Engineer: The target is bacterial 4-diphosphocytidyl-2-C-methyl-D-erythritol kinase: MKTFKINSYAKVNVGLKILNKRSDGYHNISTIFQEIDLHDELTVSKKIRGCQFSSNVNWLHNDQNNLCVIAYNHMKDLYDIKGIDIVLTKNISRGSGLGGGSSNAAAVLKSISKIYDLNVSDENLIEIGSKIGADVPFFIKGSTQIGEGIGEKLIGLKSKIKGWYLIITPDLTIDTEWAYSQFKNILDNATLPTKFSDLFSEKVVDLDTIKFFENDFESVVFPTYPEIGAIKKELFALGAKFASLSGSGSTVFGIFDDNAKVKKAFSHFSPMHKAYIAHSI

The starting minibinder is: RKPLAEMTPAEQRARLRRFQRVVEKPRDIVRRALDALQRAGRPEDADNIERLERQLGFFERVLAKLAAEL

Predicted complex (target, then binder):
């Protein structure tokens, strides 16, 4: 196999709790990751040596922190593969709380395993991914998972959160480090049973139970960026059953149980913001 | 397990009451932990009190929304 095509899907966070701050400076979190069919497209091909990268967006071409190239380098170091060519069609906005870069990295890992016939297990890809970024492990298996630790400790769920997703990405970037810094230092005490895993012992989630959840980042993002908070309010007014910030933003999404309502809401937002209708996968 | 839209009103209420009890358990544990720190009154507990208040607030808001639907 010389060439492999793969979709690189986005995620949203359905509920996000910021727990304790660890001695290493990171926060423990609990969240439900839901993969959605909004995606980038990758075409990965064999090369004699090196990693060539091209995309439809200029800001990725010379970025030394390009997670696709970083993913290649990890696989090259571990499996002594030759080279690859990566063509990325980017649709997921950068730094938008949708995990696009991490998803691209996971897609590259899987593509290399496929085109070089390495048969790398999901467990090994997850381990490699954890060295690239906290969210990369999620995108190896995708679907619907509870994330703990800094996001890398995953618990697969037996169900997905069905509905029409309206994804609204305002043209502004929220600095994730700034968002975390708004939560004061908290001493690491004995663990309390406050995680989403404590609420879903049967590992089944759906819109009817998760619709009561919130994203803790909203409490710091919405006062600073009231236009983002307004999107959440408008989504509910337009009939969303659930609406939330994804990650630390800037994306706000809504989940609808009615196709006509989601289409009307899309028409409302699309003149002002990047907007997509998506489904859970 | 059926989505709520496919259940009778009685089935929907029963499912939501079960979920309410699932949320009440960690809420009560957090409340007891917070009460203990507040009774101790030590200045060094201020950050932990704030964390527990935030966690309690999360669960209380979930329970308030559940109660409004029940």
């Amino acid at each position: 196999m010389k060439t492999f095509k793969i979709n690189s899907y986005a995620k949203v966070n359905v509920g996000l709790k910021i727990l304790n701050k660890r001695s290493d400076g990171y926060h423990n979190i609990s969240t439900i990751f839901q993969e959605i069919d909004l995606h980038d497209e990758l075409t990965v091909s064999k090369k004699i040596r090196g990693c060539q990268f091209s995309s439809n967006v200029n800001w990725l071409h010379n970025d030394q922190n390009n997670l696709c190239v970083i993913a290649y380098n990890h696989m090259k170091d571990l499996y002594d593969i030759k080279g690859i060519d990566i063509v990325l069609t980017k649709n997921i906005s950068r730094g938008s709380g949708l995990g696009g870069g991490s998803s691209n990295a996971a897609a590259v890992l899987k593509s290399i395993s496929k085109i070089y016939d390495l048969n790398v297990s999901d467990e090994n890809l997850i381990e490699i991914g954890s060295k690239i970024g906290a969210d990369v492990p999620f995108f190896i298996k995708g679907s619907t998972q509870i994330g703990e630790g800094i996001g890398e400790k995953l618990i697969g769920l037996k169900s997905k959160i069905k509905g029409w997703y309206l994804i609204i990405t305002p043209d502004l970037t929220i600095d994730t480090e700034w968002a975390y810094s708004q939560f004061k230092n908290i001493l690491d005490n004995a663990t309390l049973p406050t995680k989403f895993s404590d609420l879903f012992s049967e590992k089944v989630v759906d819109l009817d139970t998760i619709k009561f959840f919130e994203n803790d980042f909203e409490s710091v993002v919405f006062p600073t960026y009231p236009e983002i908070g307004a999107i959440k309010k408008e989504l509910f007014a337009l009939g969303a059953k659930f609406a939330s910030l994804s990650g630390s933003g800037s994306t706000v999404f809504g989940i609808f149980d009615d196709n006509a309502k989601v289409k009307k809401a899309f028409s409302h937002f699309s003149p002002m913001h990047k907007a997509y209708i998506a489904h859970s996968i | 397990r059926k989505p709520l839209a496919e259940m009778t009103p009685a089935e929907q209420r029963a499912r939501l009451r079960r979920f309410q009890r699932v949320v009440e358990k960690p809420r009560d544990i957090v409340r007891r932990a917070l009460d203990a720190l507040q009774r101790a009154g030590r200045p060094e507990d201020a950050d932990n009190i704030e964390r527990l208040e935030r966690q309690l607030g999360f669960f209380e808001r979930v329970l308030a929304k559940l109660a409004a639907e029940l």

Analyst: Every structure and effect here is computed, and none is confirmed by experiment.

Engineer: Consider E50Y, in the binder's second helix, where the glutamate lies against target K184 and forms a salt bridge with it. Does it raise, lower, or preserve binding?

Analyst: It raises predicted binding. Y50 still rests on K184, so an aromatic ring may suit the lysine's hydrocarbon stem better than a charge does. Elsewhere, binder L52 gains contact with target L192, while binder L4 and N48 lose hydrogen bonds. This mutant becomes the parent sequence.

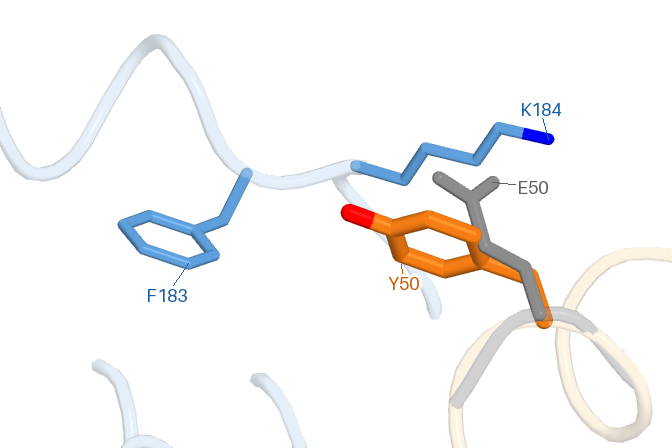
E50Y beside target F183 and K184, with the old side chain gray, the new one orange and target residues blue. Dashes in these pictures mark polar contacts in a single prediction; the text counts only contacts that most of the models share.

Engineer: F59, on the same helix, touches target T194 and L199. Would F59L make the binder better?

Analyst: Probably not; it looks far worse. No reliable bound arrangement emerges. Leucine is hydrophobic too, so the ring's size or shape may matter.

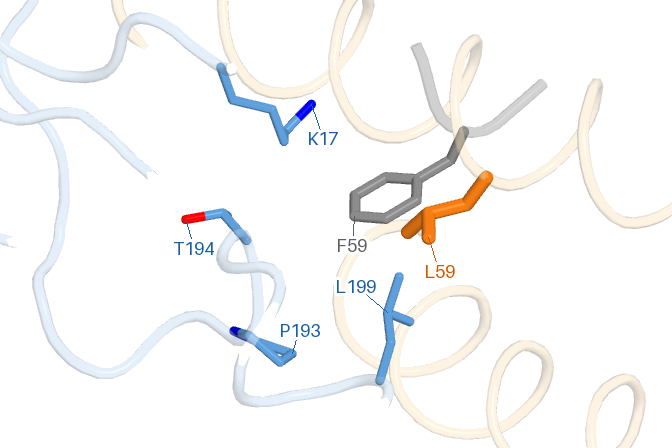
F59L near target K17, P193, T194 and L199.

Engineer: R1, in the binder's opening loop, has no lasting target contact in the parent sequence. After R1E, does it bind more or less avidly?

Analyst: Less avidly, by prediction. E1 also finds no partner, and losses elsewhere include binder R15's salt bridge to target D208. Repulsion from that acidic target loop is plausible, though no direct contact explains the result.

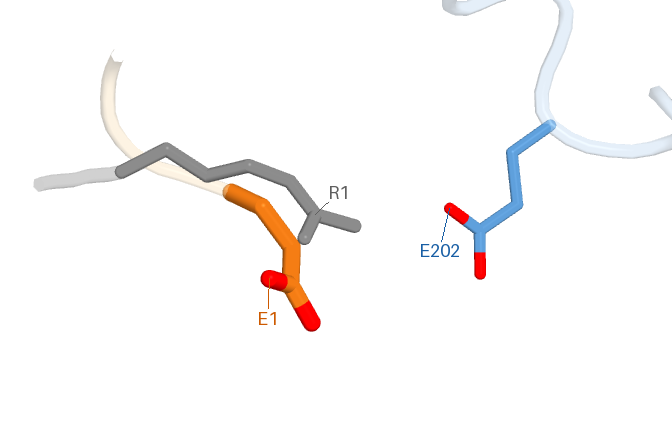
R1E with target E202.

Engineer: In the second helix, R54 hydrogen-bonds to the target's I18 backbone, leans on F183 and pairs with D216, while binder F59 meets target T194 and L199. Is binding preserved in the mutant with R54S and F59Q?

Analyst: No, predicted binding is greatly reduced, and the binder cannot be placed with confidence. Serine lacks arginine's reach and charge, and glutamine lacks the ring, so either or both could be responsible.

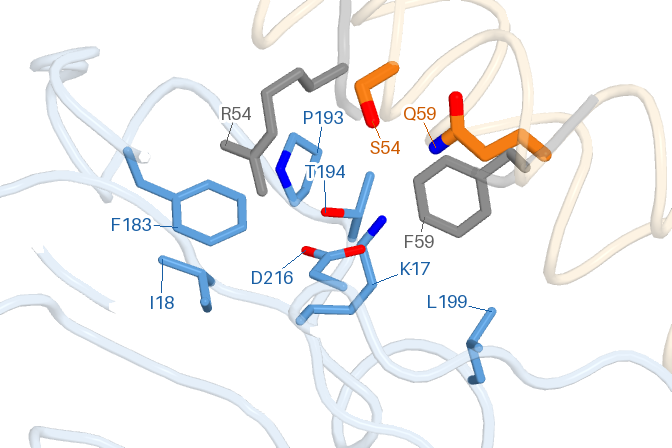
R54S and F59Q among target I18, F183, T194, L199 and D216.

Engineer: Characterise the effect of R51K. This second-helix arginine contacts target N20 and I186 and forms a salt bridge with D188.

Analyst: Neutral: modelled binding is about the same. K51 keeps the salt bridge but loses the other contacts, suggesting that arginine gains little from them. The parent sequence keeps R51.

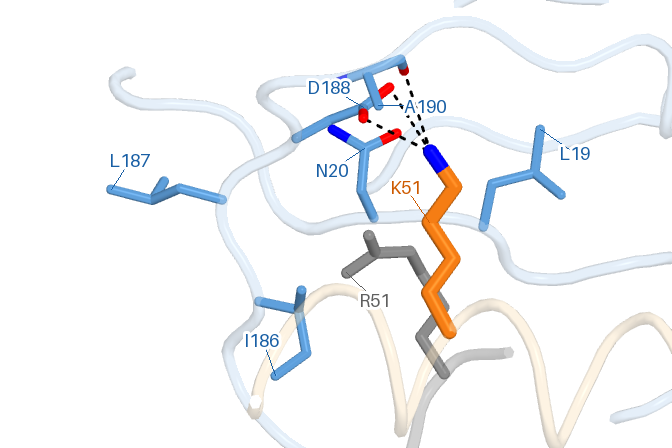
R51K near target N20, I186 and D188.

Engineer: Consider L4W with L66I. L4, in the opening loop, touches target D208, and L66, in the second helix, touches target F212. Does the pair raise, lower, or preserve binding?

Analyst: It raises computed binding. Both new residues keep those partners, and binder F19 now also reaches F212. Packing may be snugger, but neither substitution can be credited alone. Both enter the parent sequence.

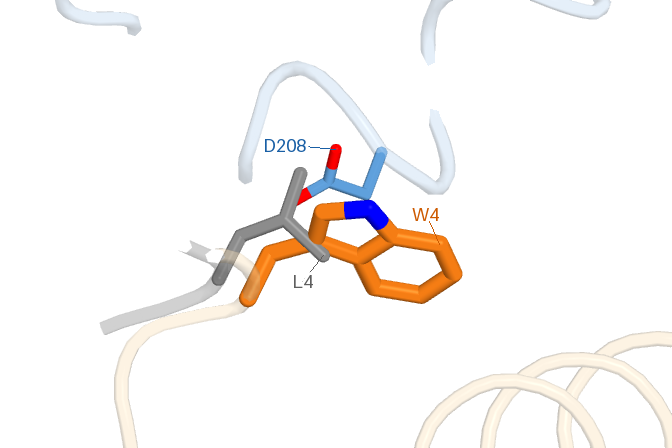
L4W beside target D208.

Engineer: With W4 now against target D208, would W4Y make the binder better?

Analyst: Probably not; it looks unchanged. Y4 also lies on D208, so either ring seems to serve. W4 stays.

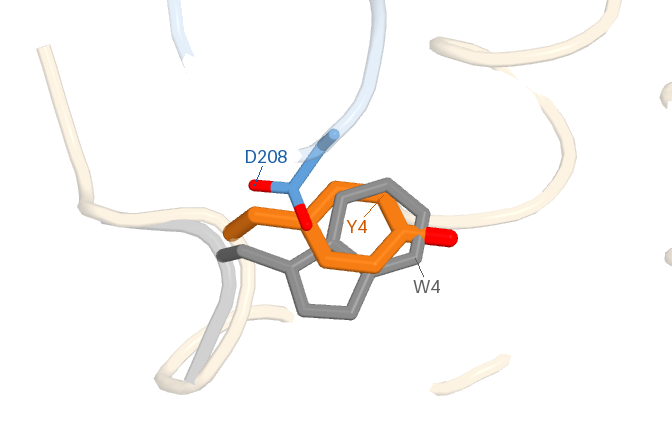
W4Y beside target D208.

Engineer: First-helix F19 nestles among target F200, T209, F212 and F213. Second-helix F58 meets target K17, F196, F213 and E214. After F19K and F58H, is binding more or less avid?

Analyst: Far less avid, the prediction suggests, with no dependable placement of the binder. Putting a charge and a more polar ring against the target's phenylalanines is probably costly, though the two effects cannot be separated.

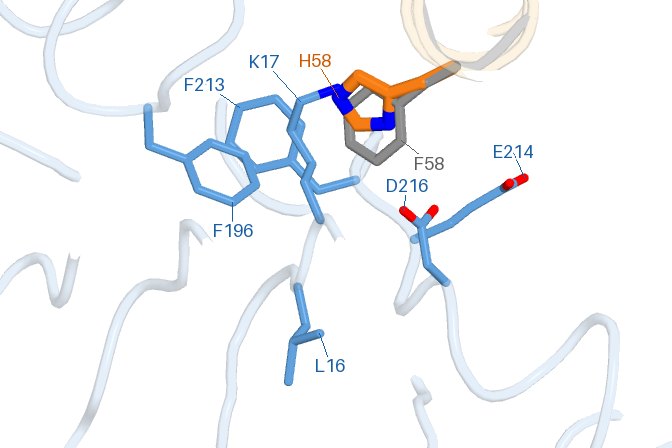
F58H, laid onto the earlier design's pose, near target K17, F196, F213 and E214.

Engineer: V62, in the second helix, sits against target F212. Is binding preserved in the V62A mutant?

Analyst: Preserved and greatly improved, as modelled. A62 touches both F212 and F213, perhaps because a smaller side chain lets the helix settle closer. Binder P26 shifts from target P193 to T194, and binder D47 and Q55 lose polar contacts. V62A joins the parent sequence.

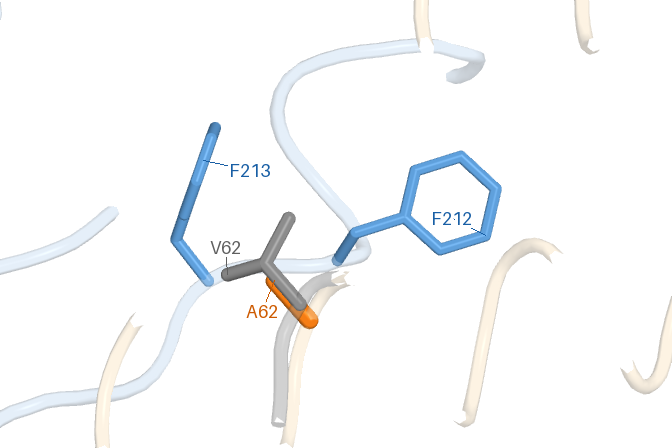
V62A against target F212 and F213.

Engineer: Characterise the effect of R1E with Y50E. Binder R1 now forms a salt bridge with target D206, and Y50 rests on target K184.

Analyst: Unfavourable: predicted binding suffers. E1 has no stable partner, and E50 only grazes target N185. This agrees with the earlier single substitutions, where glutamate is the poorer residue at each position. Neither is kept.

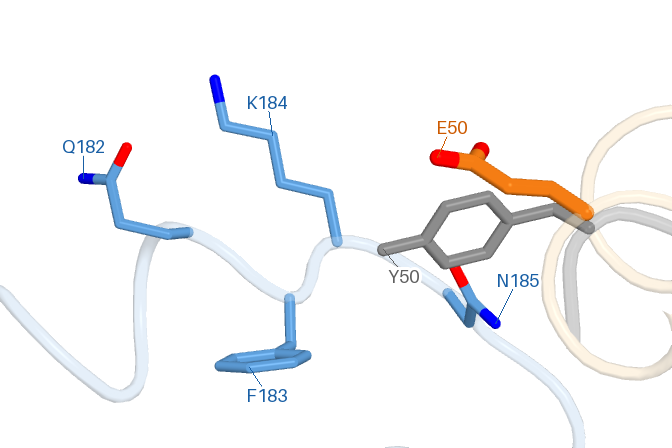
Y50E near target Q182, F183, K184 and N185.

Engineer: Consider R15N with A62W. First-helix R15 pairs with target D206 and D208, and A62 contacts target F212 and F213. Do they raise, lower, or preserve binding?

Analyst: They sharply lower expected binding, leaving no trustworthy model of the complex. Tryptophan may crowd a spot that suits alanine, and asparagine cannot form salt bridges. How much each contributes is unknown.

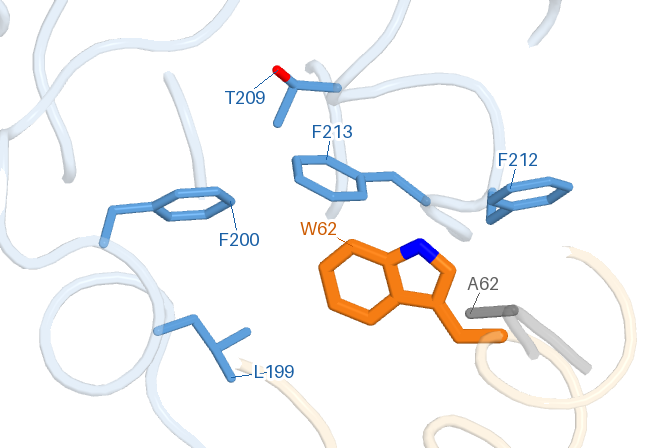
A62W among target L199, F200, T209, F212 and F213.

Engineer: I29, in the first helix, lies against target P193. Would I29N make the binder better?

Analyst: Probably not; it looks worse. N29 merely brushes target L192, while binder F58 loses target E214 and binder F59 loses target L199. A short polar side chain seems a poor replacement for hydrophobic contact with the proline ring.

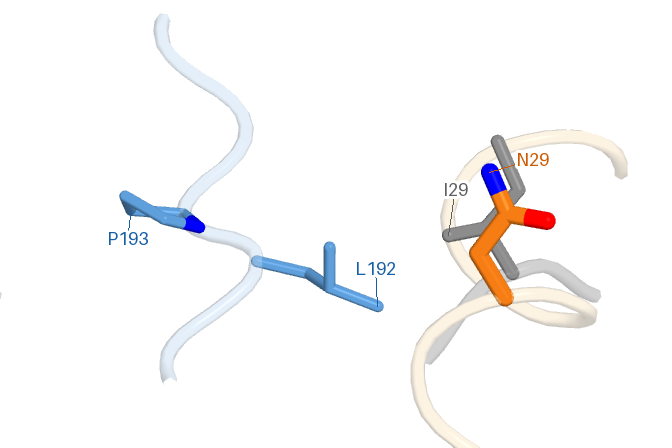
I29N beside target L192 and P193.

Engineer: P26, a turn earlier on that helix, touches target T194. After P26Q, does the binder bind more or less avidly?

Analyst: Less avidly, according to the prediction. Q26 keeps T194 and adds target L199, so the contacts do not explain the decline. Proline may help shape the helix, and it stays.

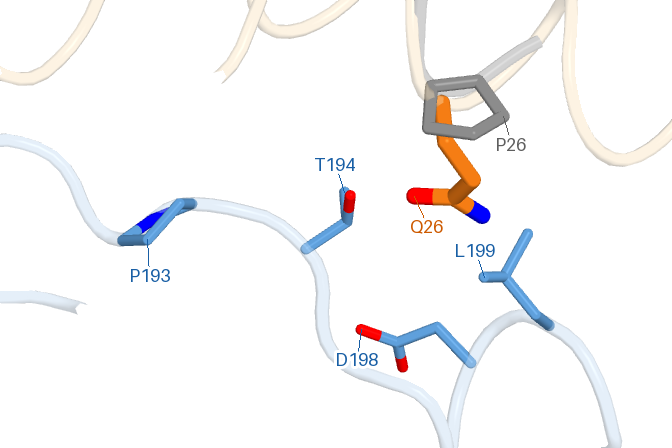
P26Q near target P193, T194, D198 and L199.

Engineer: Binder I29 still rests on target P193, while R51 now only skims target L19 and A190. Is binding preserved in the mutant with I29R and R51F?

Analyst: Preserved and improved, as computed. R29 hydrogen-bonds to target T194, and F51 fits against target L19, I186 and P193. Arginine may reach a partner that asparagine cannot, and the ring may fill a hydrophobic patch, but their contributions are not separable. Binder F58 and F59 lose the same contacts as with I29N, so those losses alone seem not to decide the outcome. Both substitutions are kept.

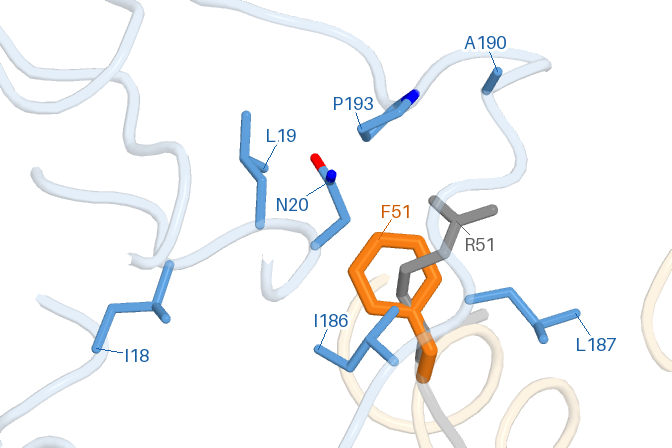
R51F among target L19, I186, A190 and P193.

Engineer: Which design ranks best overall?

Analyst: The one carrying L4W, I29R, E50Y, R51F, V62A and L66I. Its predicted binding is far better than the starting binder's, and its interface is modelled with confidence. Its sequence is: RKPWAEMTPAEQRARLRRFQRVVEKPRDRVRRALDALQRAGRPEDADNIYFLERQLGFFERALAKIAAEL

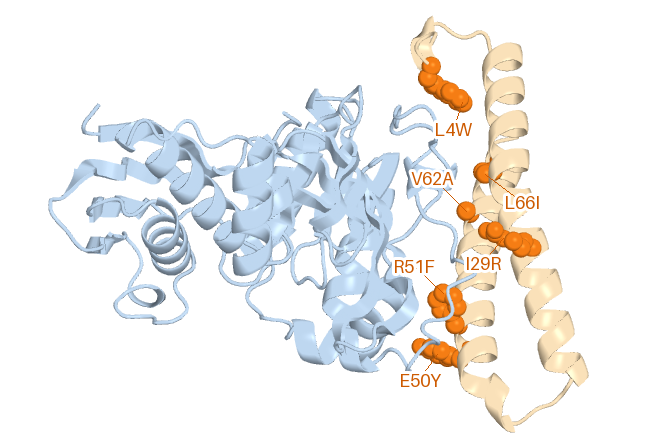
The final complex, with the target pale blue, the binder pale orange and side chains that differ from the start as orange spheres.

Engineer: What does this target want from a binder?

Analyst: The predictions favour close hydrophobic packing around target F212 and F213, with phenylalanines at binder positions 19 and 58 and a small alanine at 62. Along the target loop from K184 to T194, they favour binder Y50, F59 and P26, plus R29 and F51 as a pair. Binder W4 and I66 also help as a pair, and tyrosine serves about equally at 4. Around this core, the best design keeps positive side chains facing target acids: R15 with D206, R54 with D216, and R61 and K65 with E214, though none is tested alone.

The predictions disfavour glutamate at binder position 1 or 50, glutamine at 26, asparagine at 29 and especially leucine at 59. Polar replacements for the core phenylalanines, loss of R15 or R54, and tryptophan at 62 also look best avoided, although that evidence comes only from double mutants.